Engineer: The target is a DUF1398 domain-containing protein from Planctomycetia, possibly just one domain of it: MKRLMGITYKDWVVKFGLDPKKHYHSEDSKRGFSFFIETNEFLFIDEVLASINIYNFPAASNIPGFVFPVETGFEKLLAILAAEGIDWELYQEYSYEHWVVIKLLQQGLLYEFQFDFDDHTLKLQRVRLERDRDRI
The binder is an 85-residue minibinder, and its starting sequence is: RARIRRRLRRRYRLYPFIAPLPDGSTFVALVLEDPEAGTARIAVAKLAPGDVEPVTVEIRADDVTFTVIRSLDEDGEVVIEVIEN

Predicted starting complex, target first:
């Protein structure tokens, strides 16, 4: 998954065997667009992959190199990370109000949990990876 | 198997999320809901490993502080006590 960052749109379409005519393609700025596969977003800036946002966790198994836990329960996910020896930290910059964000230290993945006001649980809402802007 | 005992004013509702870590520490995320305001805040703490002695940590949520106390009950189960200061 991290190896995909900075891939060109053309190479990415070929790598996934995608038909651009069959997938949602949003152009919302002068330099960027999003390509969606089953709700999961691939943001391209200047024709290179800049971020991946995973909302549909069952479909994430189709992303090359995505082999990480996607347990939607907060306590259970942390237990799985510990059992698999995956190091993480609280990502304080994005943890606010009713959100908890943890970062997988070696993978760079952000797991974003939101408190559900209806059933009072912390639910995984997004797994995100962004291109390191200091290394463009 | 952790139990939560709370000493909070009626304003807040507390929802704890507790994960034991392999090094014997305990990660605690506390969601403090204000149902009258329709808001919530999350406070997090990592409680160091302890034998039978209580471990105490202060955490802040907005303009309110909380004391979180980790101890063991008579059956050896973890008890988390949250006290609004």
């Amino acid at each position: 998954m991290k190896r995909l960052m900075g891939i060109t749109y053309k190479d990415w379409v070929v790598k996934f065997g995608l038909d651009p005519k069959k997938h949602y393609h949003s152009e919302d700025s002068k330099r960027g667009f999003s390509f969606f596969i089953e709700t999961n977003e691939f943001l391209f800036i200047d024709e290179v992959l800049a971020s991946i946002n995973i909302y549909n966790f069952p479909a994430a198994s189709n992303i090359p190199g995505f082999v990480f836990p996607v347990e939607t329960g907060f306590e259970k996910l942390l237990a799985i990370l510990a059992a698999e020896g995956i190091d993480w930290e609280l990502y304080q910059e994005y943890s606010y109000e009713h959100w908890v964000v943890i970062k997988l230290l070696q993978q760079g993945l952000l797991y974003e949990f939101q408190f559900d006001f209806d059933d009072h649980t912390l639910k995984l809402q997004r797994v995100r990876l962004e291109r390191d802007r200091d290394r463009i | 198997r952790a139990r939560i005992r709370r000493r909070l004013r009626r304003r807040y509702r507390l929802y704890p999320f507790i994960a034991p870590l392999p090094d014997g520490s305990t990660f605690v995320a506390l969601v403090l809901e204000d149902p009258e305001a329709g808001t919530a805040r999350i406070a997090v703490a990592k409680l160091a490993p302890g034998d039978v002695e209580p471990v105490t940590v202060e955490i802040r949520a907005d303009d309110v502080t909380f004391t979180v106390i980790r101890s063991l009950d008579e059956d050896g189960e973890v008890v988390i006590e949250v006290i609004e200061n």
Where on the target does it sit?

Analyst: On a largely greasy surface. Target helices supply Phe74, Glu75, Leu78, Ala79, Leu81 and Ala82; target strands supply Trp88, Glu89, Leu90, Trp99, Val100, Phe115, His120, Thr121 and Leu122; loops add residues such as Glu97, His98 and Phe117. The binder meets it mainly with strands 2, 3 and 4. Its Tyr15 lies against Phe115 and His120, Phe17 reaches Phe74, Glu75, Phe115, Thr121 and Leu122, and Phe27 covers Phe74, Leu78 and Trp88. Every structure and binding effect discussed here is computed from models; none is an experimental measurement.

Engineer: Trial 1 is A61I, in binder strand 5. What is the expected binding outcome?

Analyst: Probably unchanged binding, so the incumbent stays. Neither Ala61 nor Ile61 makes a steady contact with the target. The added bulk likely matters little because it sits away from the interface.

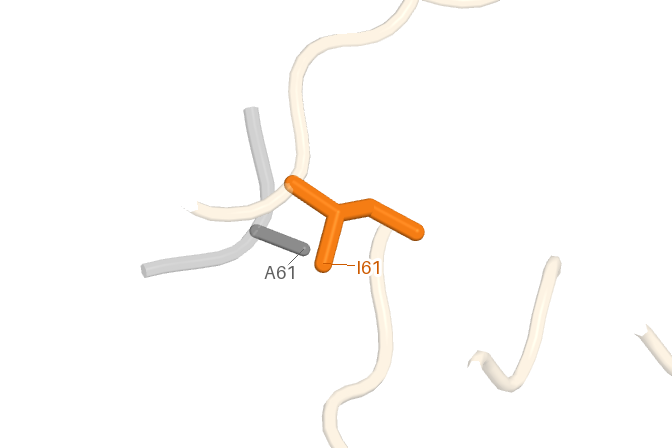
Close-up of A61I, old side chain gray and new one orange, with no target residue (these would be blue) close enough to be drawn. Each close-up shows one of several predicted models, with close polar atoms joined by dashes; the text goes by what most predictions agree on, which may be fewer bonds.

Engineer: Trial 2 pairs F17P in strand 2 with V31Q in strand 3. Would that disrupt binding to the target?

Analyst: Yes, binding is predicted to be severely disrupted, and the incumbent stays. Phe17 has its broad greasy contact and Val31 touches Phe115; with both replaced, the model finds no arrangement it trusts, so no new contacts can be read. Losing two hydrophobic side chains at a greasy surface is a plausible cause, but the pair can't be split into separate effects.

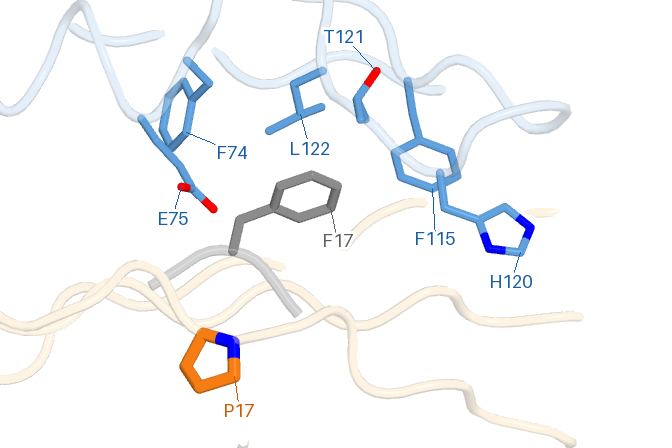
Close-up of F17P with target residues Phe74, Glu75, Phe115, His120, Thr121 and Leu122.

Engineer: Trial 3 is Y15E, in strand 2. Does this variant lose or gain affinity relative to the incumbent?

Analyst: It is predicted to lose affinity, by a large margin, so it is dropped. Tyr15 sits against Phe115 and His120. With Glu15 the model again gives no dependable pose. A charged side chain without a ring is probably a poor substitute for an aromatic one beside Phe115.

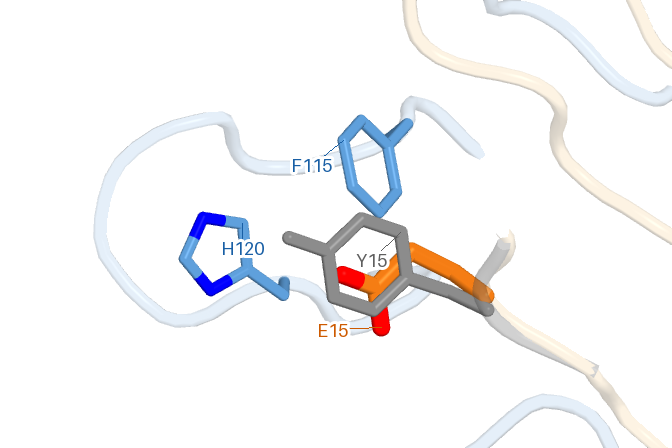
Close-up of Y15E, the variant laid onto the earlier design's pose, with target residues Phe115 and His120.

Engineer: Trial 4 is L21K, at the end of strand 2. Should it be avoided?

Analyst: No, it is predicted to boost binding plainly, and it becomes the new incumbent. Leu21 only grazes Trp88. Lys21 lies against Trp88, its side chain hydrogen-bonds to that residue's backbone, and it forms a salt bridge with Glu89. The likely reason is charge: a positive side chain suits the negative Glu89. One backbone hydrogen bond between the binder's Ile42 and Glu97 disappears in the new model.

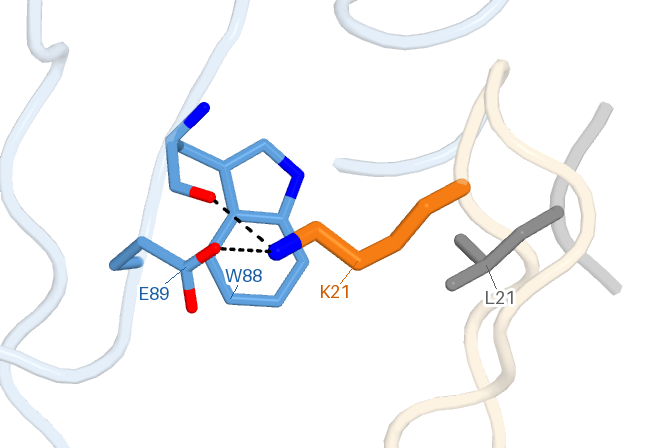
Close-up of L21K with target residues Trp88 and Glu89.

Engineer: Trial 5 is V31L, in strand 3. In which direction does it shift affinity for the target?

Analyst: Downward; affinity likely drops, and the incumbent keeps Val31. Leu31 still touches Phe115 and even adds Leu122. Meanwhile, strand 4 loses contacts: Ala40 with Phe115, Arg41 with Tyr96 and Ile42 with His98. The larger side chain may fit less well here, costing more around it than it gains.

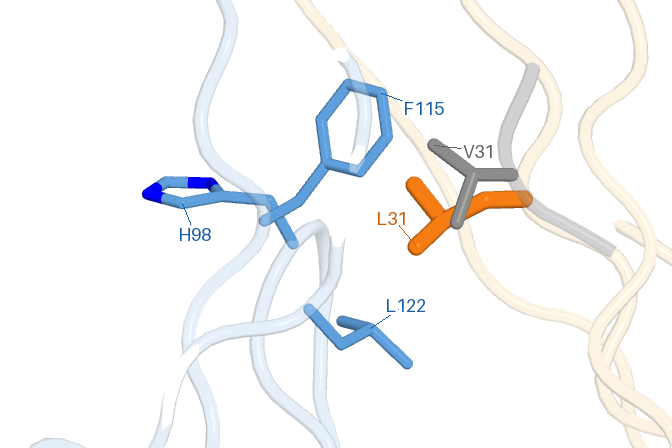
Close-up of V31L with target residues His98, Phe115 and Leu122.

Engineer: Trial 6 is R41N, in strand 4. Does it reduce how well the binder holds onto the target?

Analyst: No, the hold is predicted to be about the same, and the incumbent stays. Arg41 rests on Tyr96, while the shorter Asn41 just grazes Glu97. Ile42 regains its backbone hydrogen bond with Glu97, which may offset the lost contact.

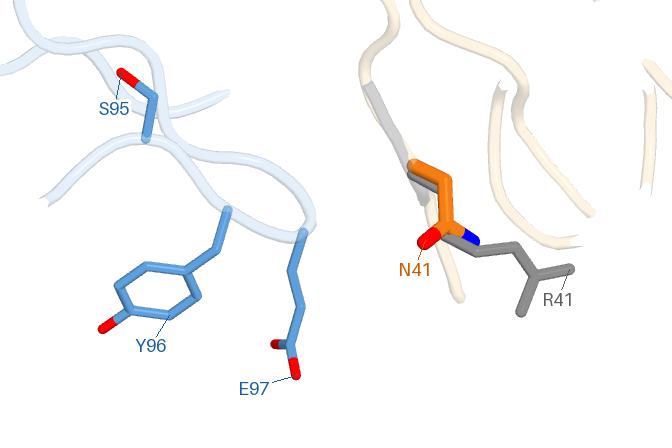
Close-up of R41N with target residues Ser95, Tyr96 and Glu97.

Engineer: Trial 7 combines I18M in strand 2 with I42F in strand 4. What is the expected binding outcome?

Analyst: Probably unchanged binding, so neither mutation is kept. Residue 18 hydrogen-bonds to Glu75 through its own backbone, and Met18 still does. Ile42 touches His98, Trp99 and Val100; Phe42 shifts to Leu90, Ser95, Tyr96 and Val100. Elsewhere, Lys46 loses a salt bridge with Glu89. The gains and losses may simply cancel.

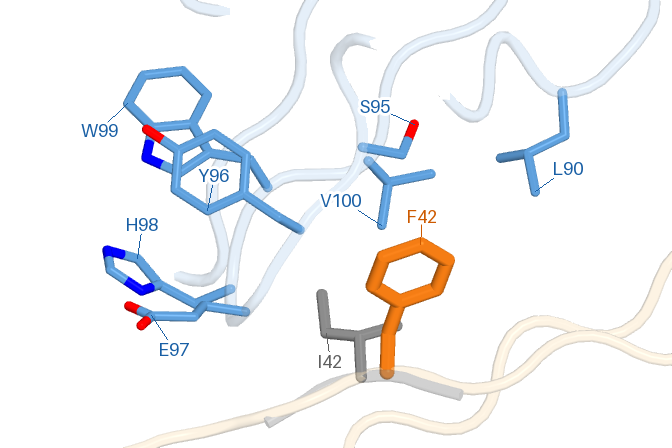
Close-up of I42F with target residues Leu90, Ser95, Tyr96, Glu97, His98, Trp99 and Val100.

Engineer: Trial 8 is R70F, in strand 6. Would it disrupt binding to the target?

Analyst: No, it is predicted to enhance binding plainly, and it joins L21K in the new incumbent. The contacts don't explain why: neither Arg70 nor Phe70 steadily touches the target. Small changes appear elsewhere, with Pro20 meeting Ala79 and Ile42 pairing with Glu97 again, while Phe17 loses Phe115.

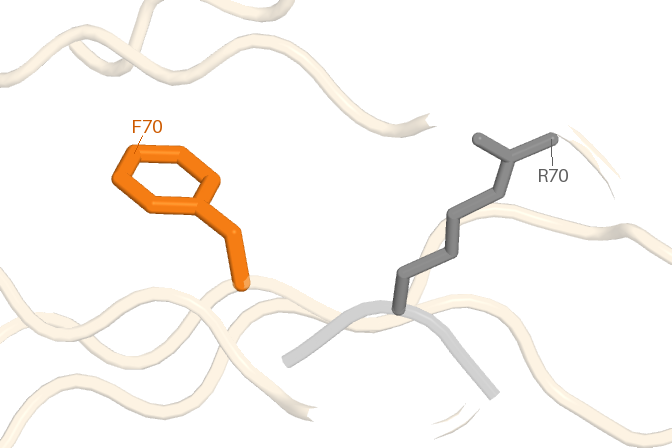
Close-up of R70F, the old binder laid onto the new pose, with no target residue close enough to be drawn.

Engineer: Trial 9 pairs V31P in strand 3 with A40K in strand 4. Does this variant lose or gain affinity relative to the incumbent?

Analyst: It is predicted to lose a great deal of affinity, so the incumbent stands. Pro31 touches Phe115 and Phe117, and Lys40 touches His98 and Phe117 where Ala40 meets Phe115 and Phe117. Yet the whole pose shifts, and strand 2 loses Phe17's contact with Thr121, Ile18's backbone bond to Glu75 and Ala19's contact with Leu78. Proline, which lacks a backbone N-H, is a likely misfit in a strand, though the lysine's share is unknown.

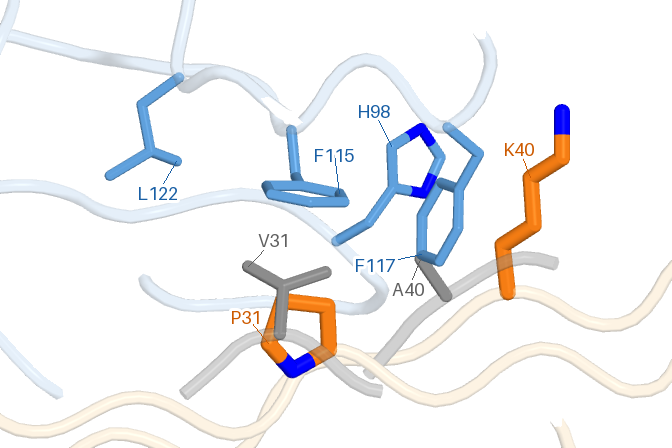
Close-up of V31P and A40K with target residues His98, Phe115, Phe117 and Leu122.

Engineer: Trial 10 is F17Y, in strand 2. Should it be avoided?

Analyst: Not necessarily; it is predicted to be neutral, and the incumbent keeps Phe17. Tyr17 holds the same contacts with Phe74, Glu75, Thr121 and Leu122, and its side chain adds a hydrogen bond to the backbone of His120. Keeping the aromatic ring probably preserves the fit; why the extra bond brings no predicted gain isn't clear from the contacts.

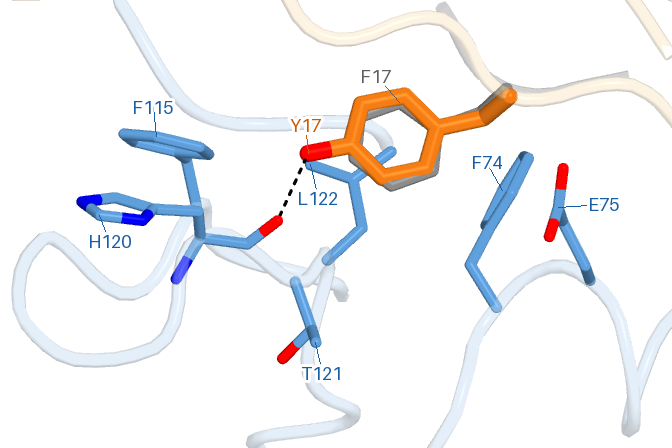
Close-up of F17Y with target residues Phe74, Glu75, Phe115, His120, Thr121 and Leu122.

Engineer: Trial 11 pairs Y15Q with P20W, both in strand 2. In which direction does it shift affinity for the target?

Analyst: Steeply downward; affinity likely drops, and the pair is rejected. Gln15 keeps His120, adding a hydrogen bond to its backbone, but loses Phe115. Pro20 sits on Ala79 and Ala82, whereas Trp20 finds no steady contact. Both losses of greasy contact probably hurt, in proportions the pair can't reveal.

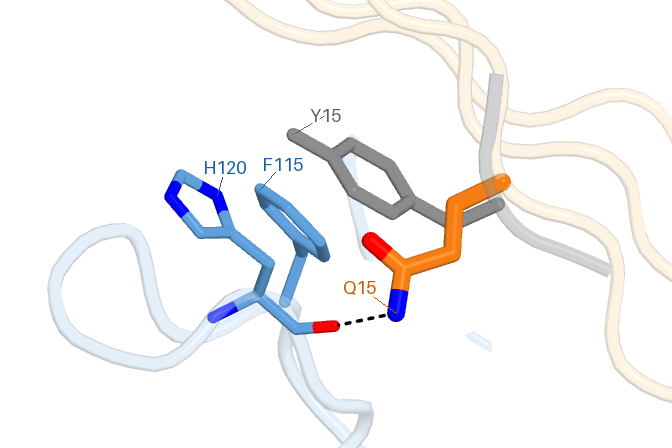
Close-up of Y15Q with target residues Phe115 and His120.

Engineer: Trial 12 is I18L, in strand 2. Does it reduce how well the binder holds onto the target?

Analyst: No, the hold is predicted to be essentially unaffected, and the incumbent stays. Leu18 keeps the backbone hydrogen bond to Glu75, a bond that doesn't rely on the side chain, which may be why the swap is tolerated. Pro20 and Pro22 do lose contacts with Ala79, Ala82 and Gly85.

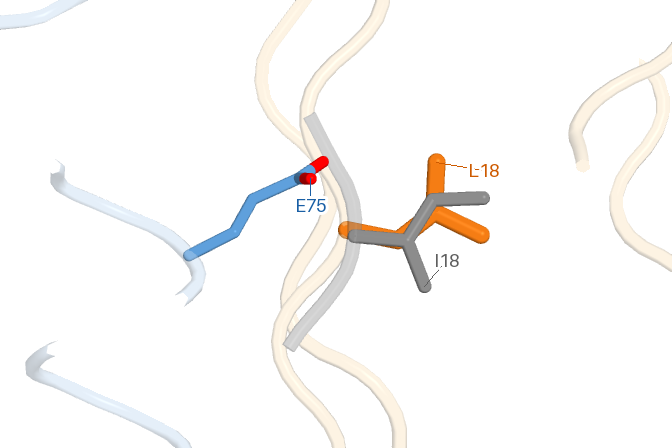
Close-up of I18L with target residue Glu75.

Engineer: Trial 13 pairs F27D with V31I, both in strand 3. What is the expected binding outcome?

Analyst: Probably much diminished binding, so the incumbent stays. Phe27 lies on Phe74 and Trp88; Asp27 touches Trp88 and Leu90 instead. Ile31 keeps Phe115. The pose shifts, and Ile18's bond to Glu75 is lost. A small, charged side chain likely suits this greasy patch badly, but the pair leaves the isoleucine's part open.

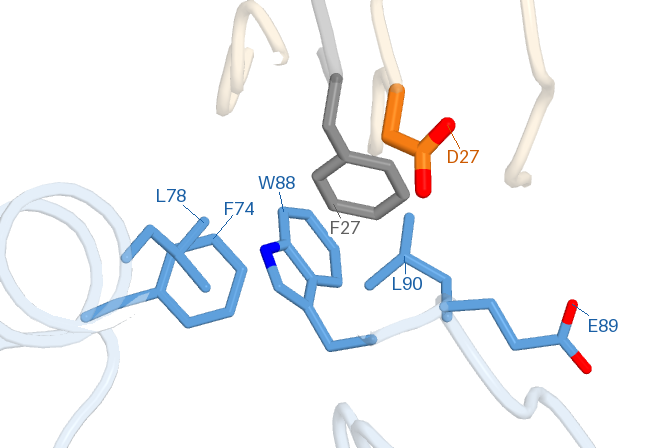
Close-up of F27D with target residues Phe74, Leu78, Trp88, Glu89 and Leu90.

Engineer: Trial 14 is Y15H, in strand 2. Would it disrupt binding to the target?

Analyst: No, binding is predicted to look undisturbed, and the incumbent keeps Tyr15. His15 touches the same Phe115 and His120. Another aromatic ring seems able to do the tyrosine's job.

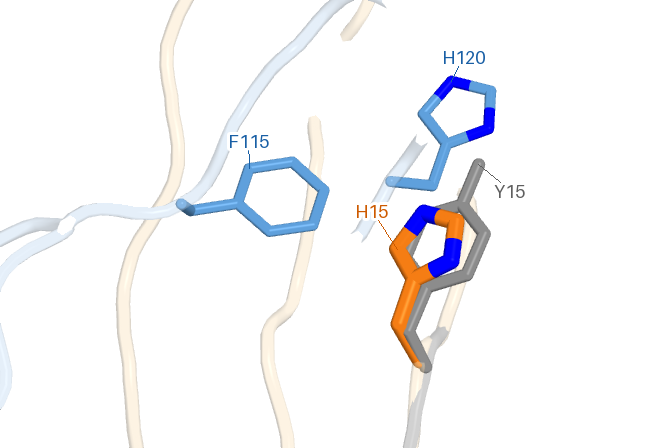
Close-up of Y15H with target residues Phe115 and His120.

Engineer: Trial 15 is P16E, in strand 2. Does this variant lose or gain affinity relative to the incumbent?

Analyst: Neither, according to the prediction, so the incumbent stays. Pro16 and Glu16 both merely brush Glu75. Like charges would normally repel, but the contact is probably too slight to matter.

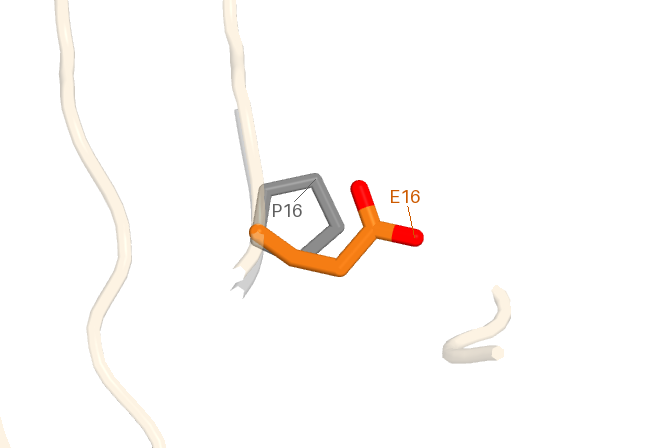
Close-up of P16E, with no target residue close enough to be drawn.

Engineer: Trial 16 pairs A29L in strand 3 with V44A in strand 4. Should it be avoided?

Analyst: No, it is predicted to boost binding plainly, and both mutations are carried forward. Ala29 makes no steady contact, whereas Leu29 reaches Val100. Residue 44 grazes Leu90 before and after. Tyr15 also gains a hydrogen bond to His120, while Ile42 loses its bond with Glu97. Added greasy contact at Val100 is a plausible reason, though the two mutations are never separated.

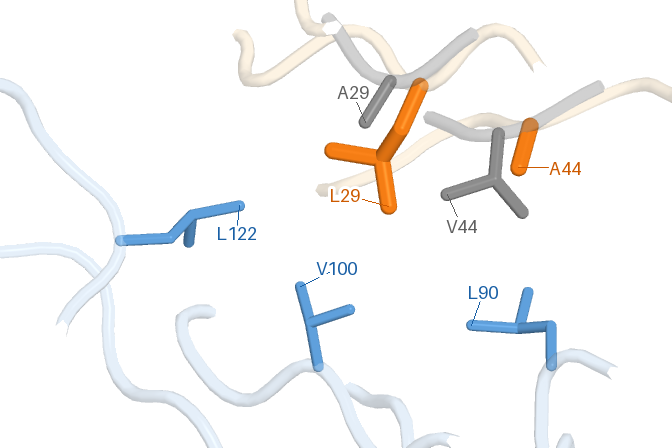
Close-up of A29L and V44A with target residues Leu90, Val100 and Leu122.

Engineer: Which design is the overall best, then?

Analyst: This incumbent, carrying L21K, R70F, A29L and V44A, is predicted to bind far better than the start: RARIRRRLRRRYRLYPFIAPKPDGSTFVLLVLEDPEAGTARIAAAKLAPGDVEPVTVEIRADDVTFTVIFSLDEDGEVVIEVIEN

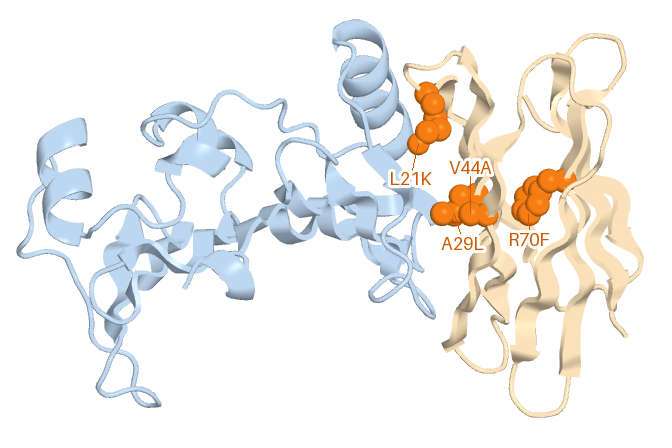
The whole final complex, target pale blue and binder pale orange, with the side chains that differ from the start as orange spheres.

Engineer: What does this target want from a binder?

Analyst: The predictions favor a greasy, partly aromatic face with one well-placed positive charge. Position 15 wants an aromatic ring against Phe115 and His120: Tyr and His serve equally, Glu fails alone, and Gln fails alongside P20W. Position 17 takes Phe or Tyr. Phe27 suits the patch around Phe74 and Trp88, and Asp there looks risky, though it is tested only with V31I. Position 21 favors Lys, beside Trp88 and Glu89.

At 31, Val is the safest choice: Leu is worse alone, and Gln, Pro and Ile appear only in failing pairs. Leu29 with Ala44 helps as a pair, and Phe70 helps for reasons the contacts don't show. Position 18 contributes a backbone bond to Glu75 and tolerates Leu, while 16, 41 and 61 tolerate the single changes tried. What to avoid, above all, is placing charge or proline where the strands meet the greasy surface, with the proline warning resting on paired mutations only.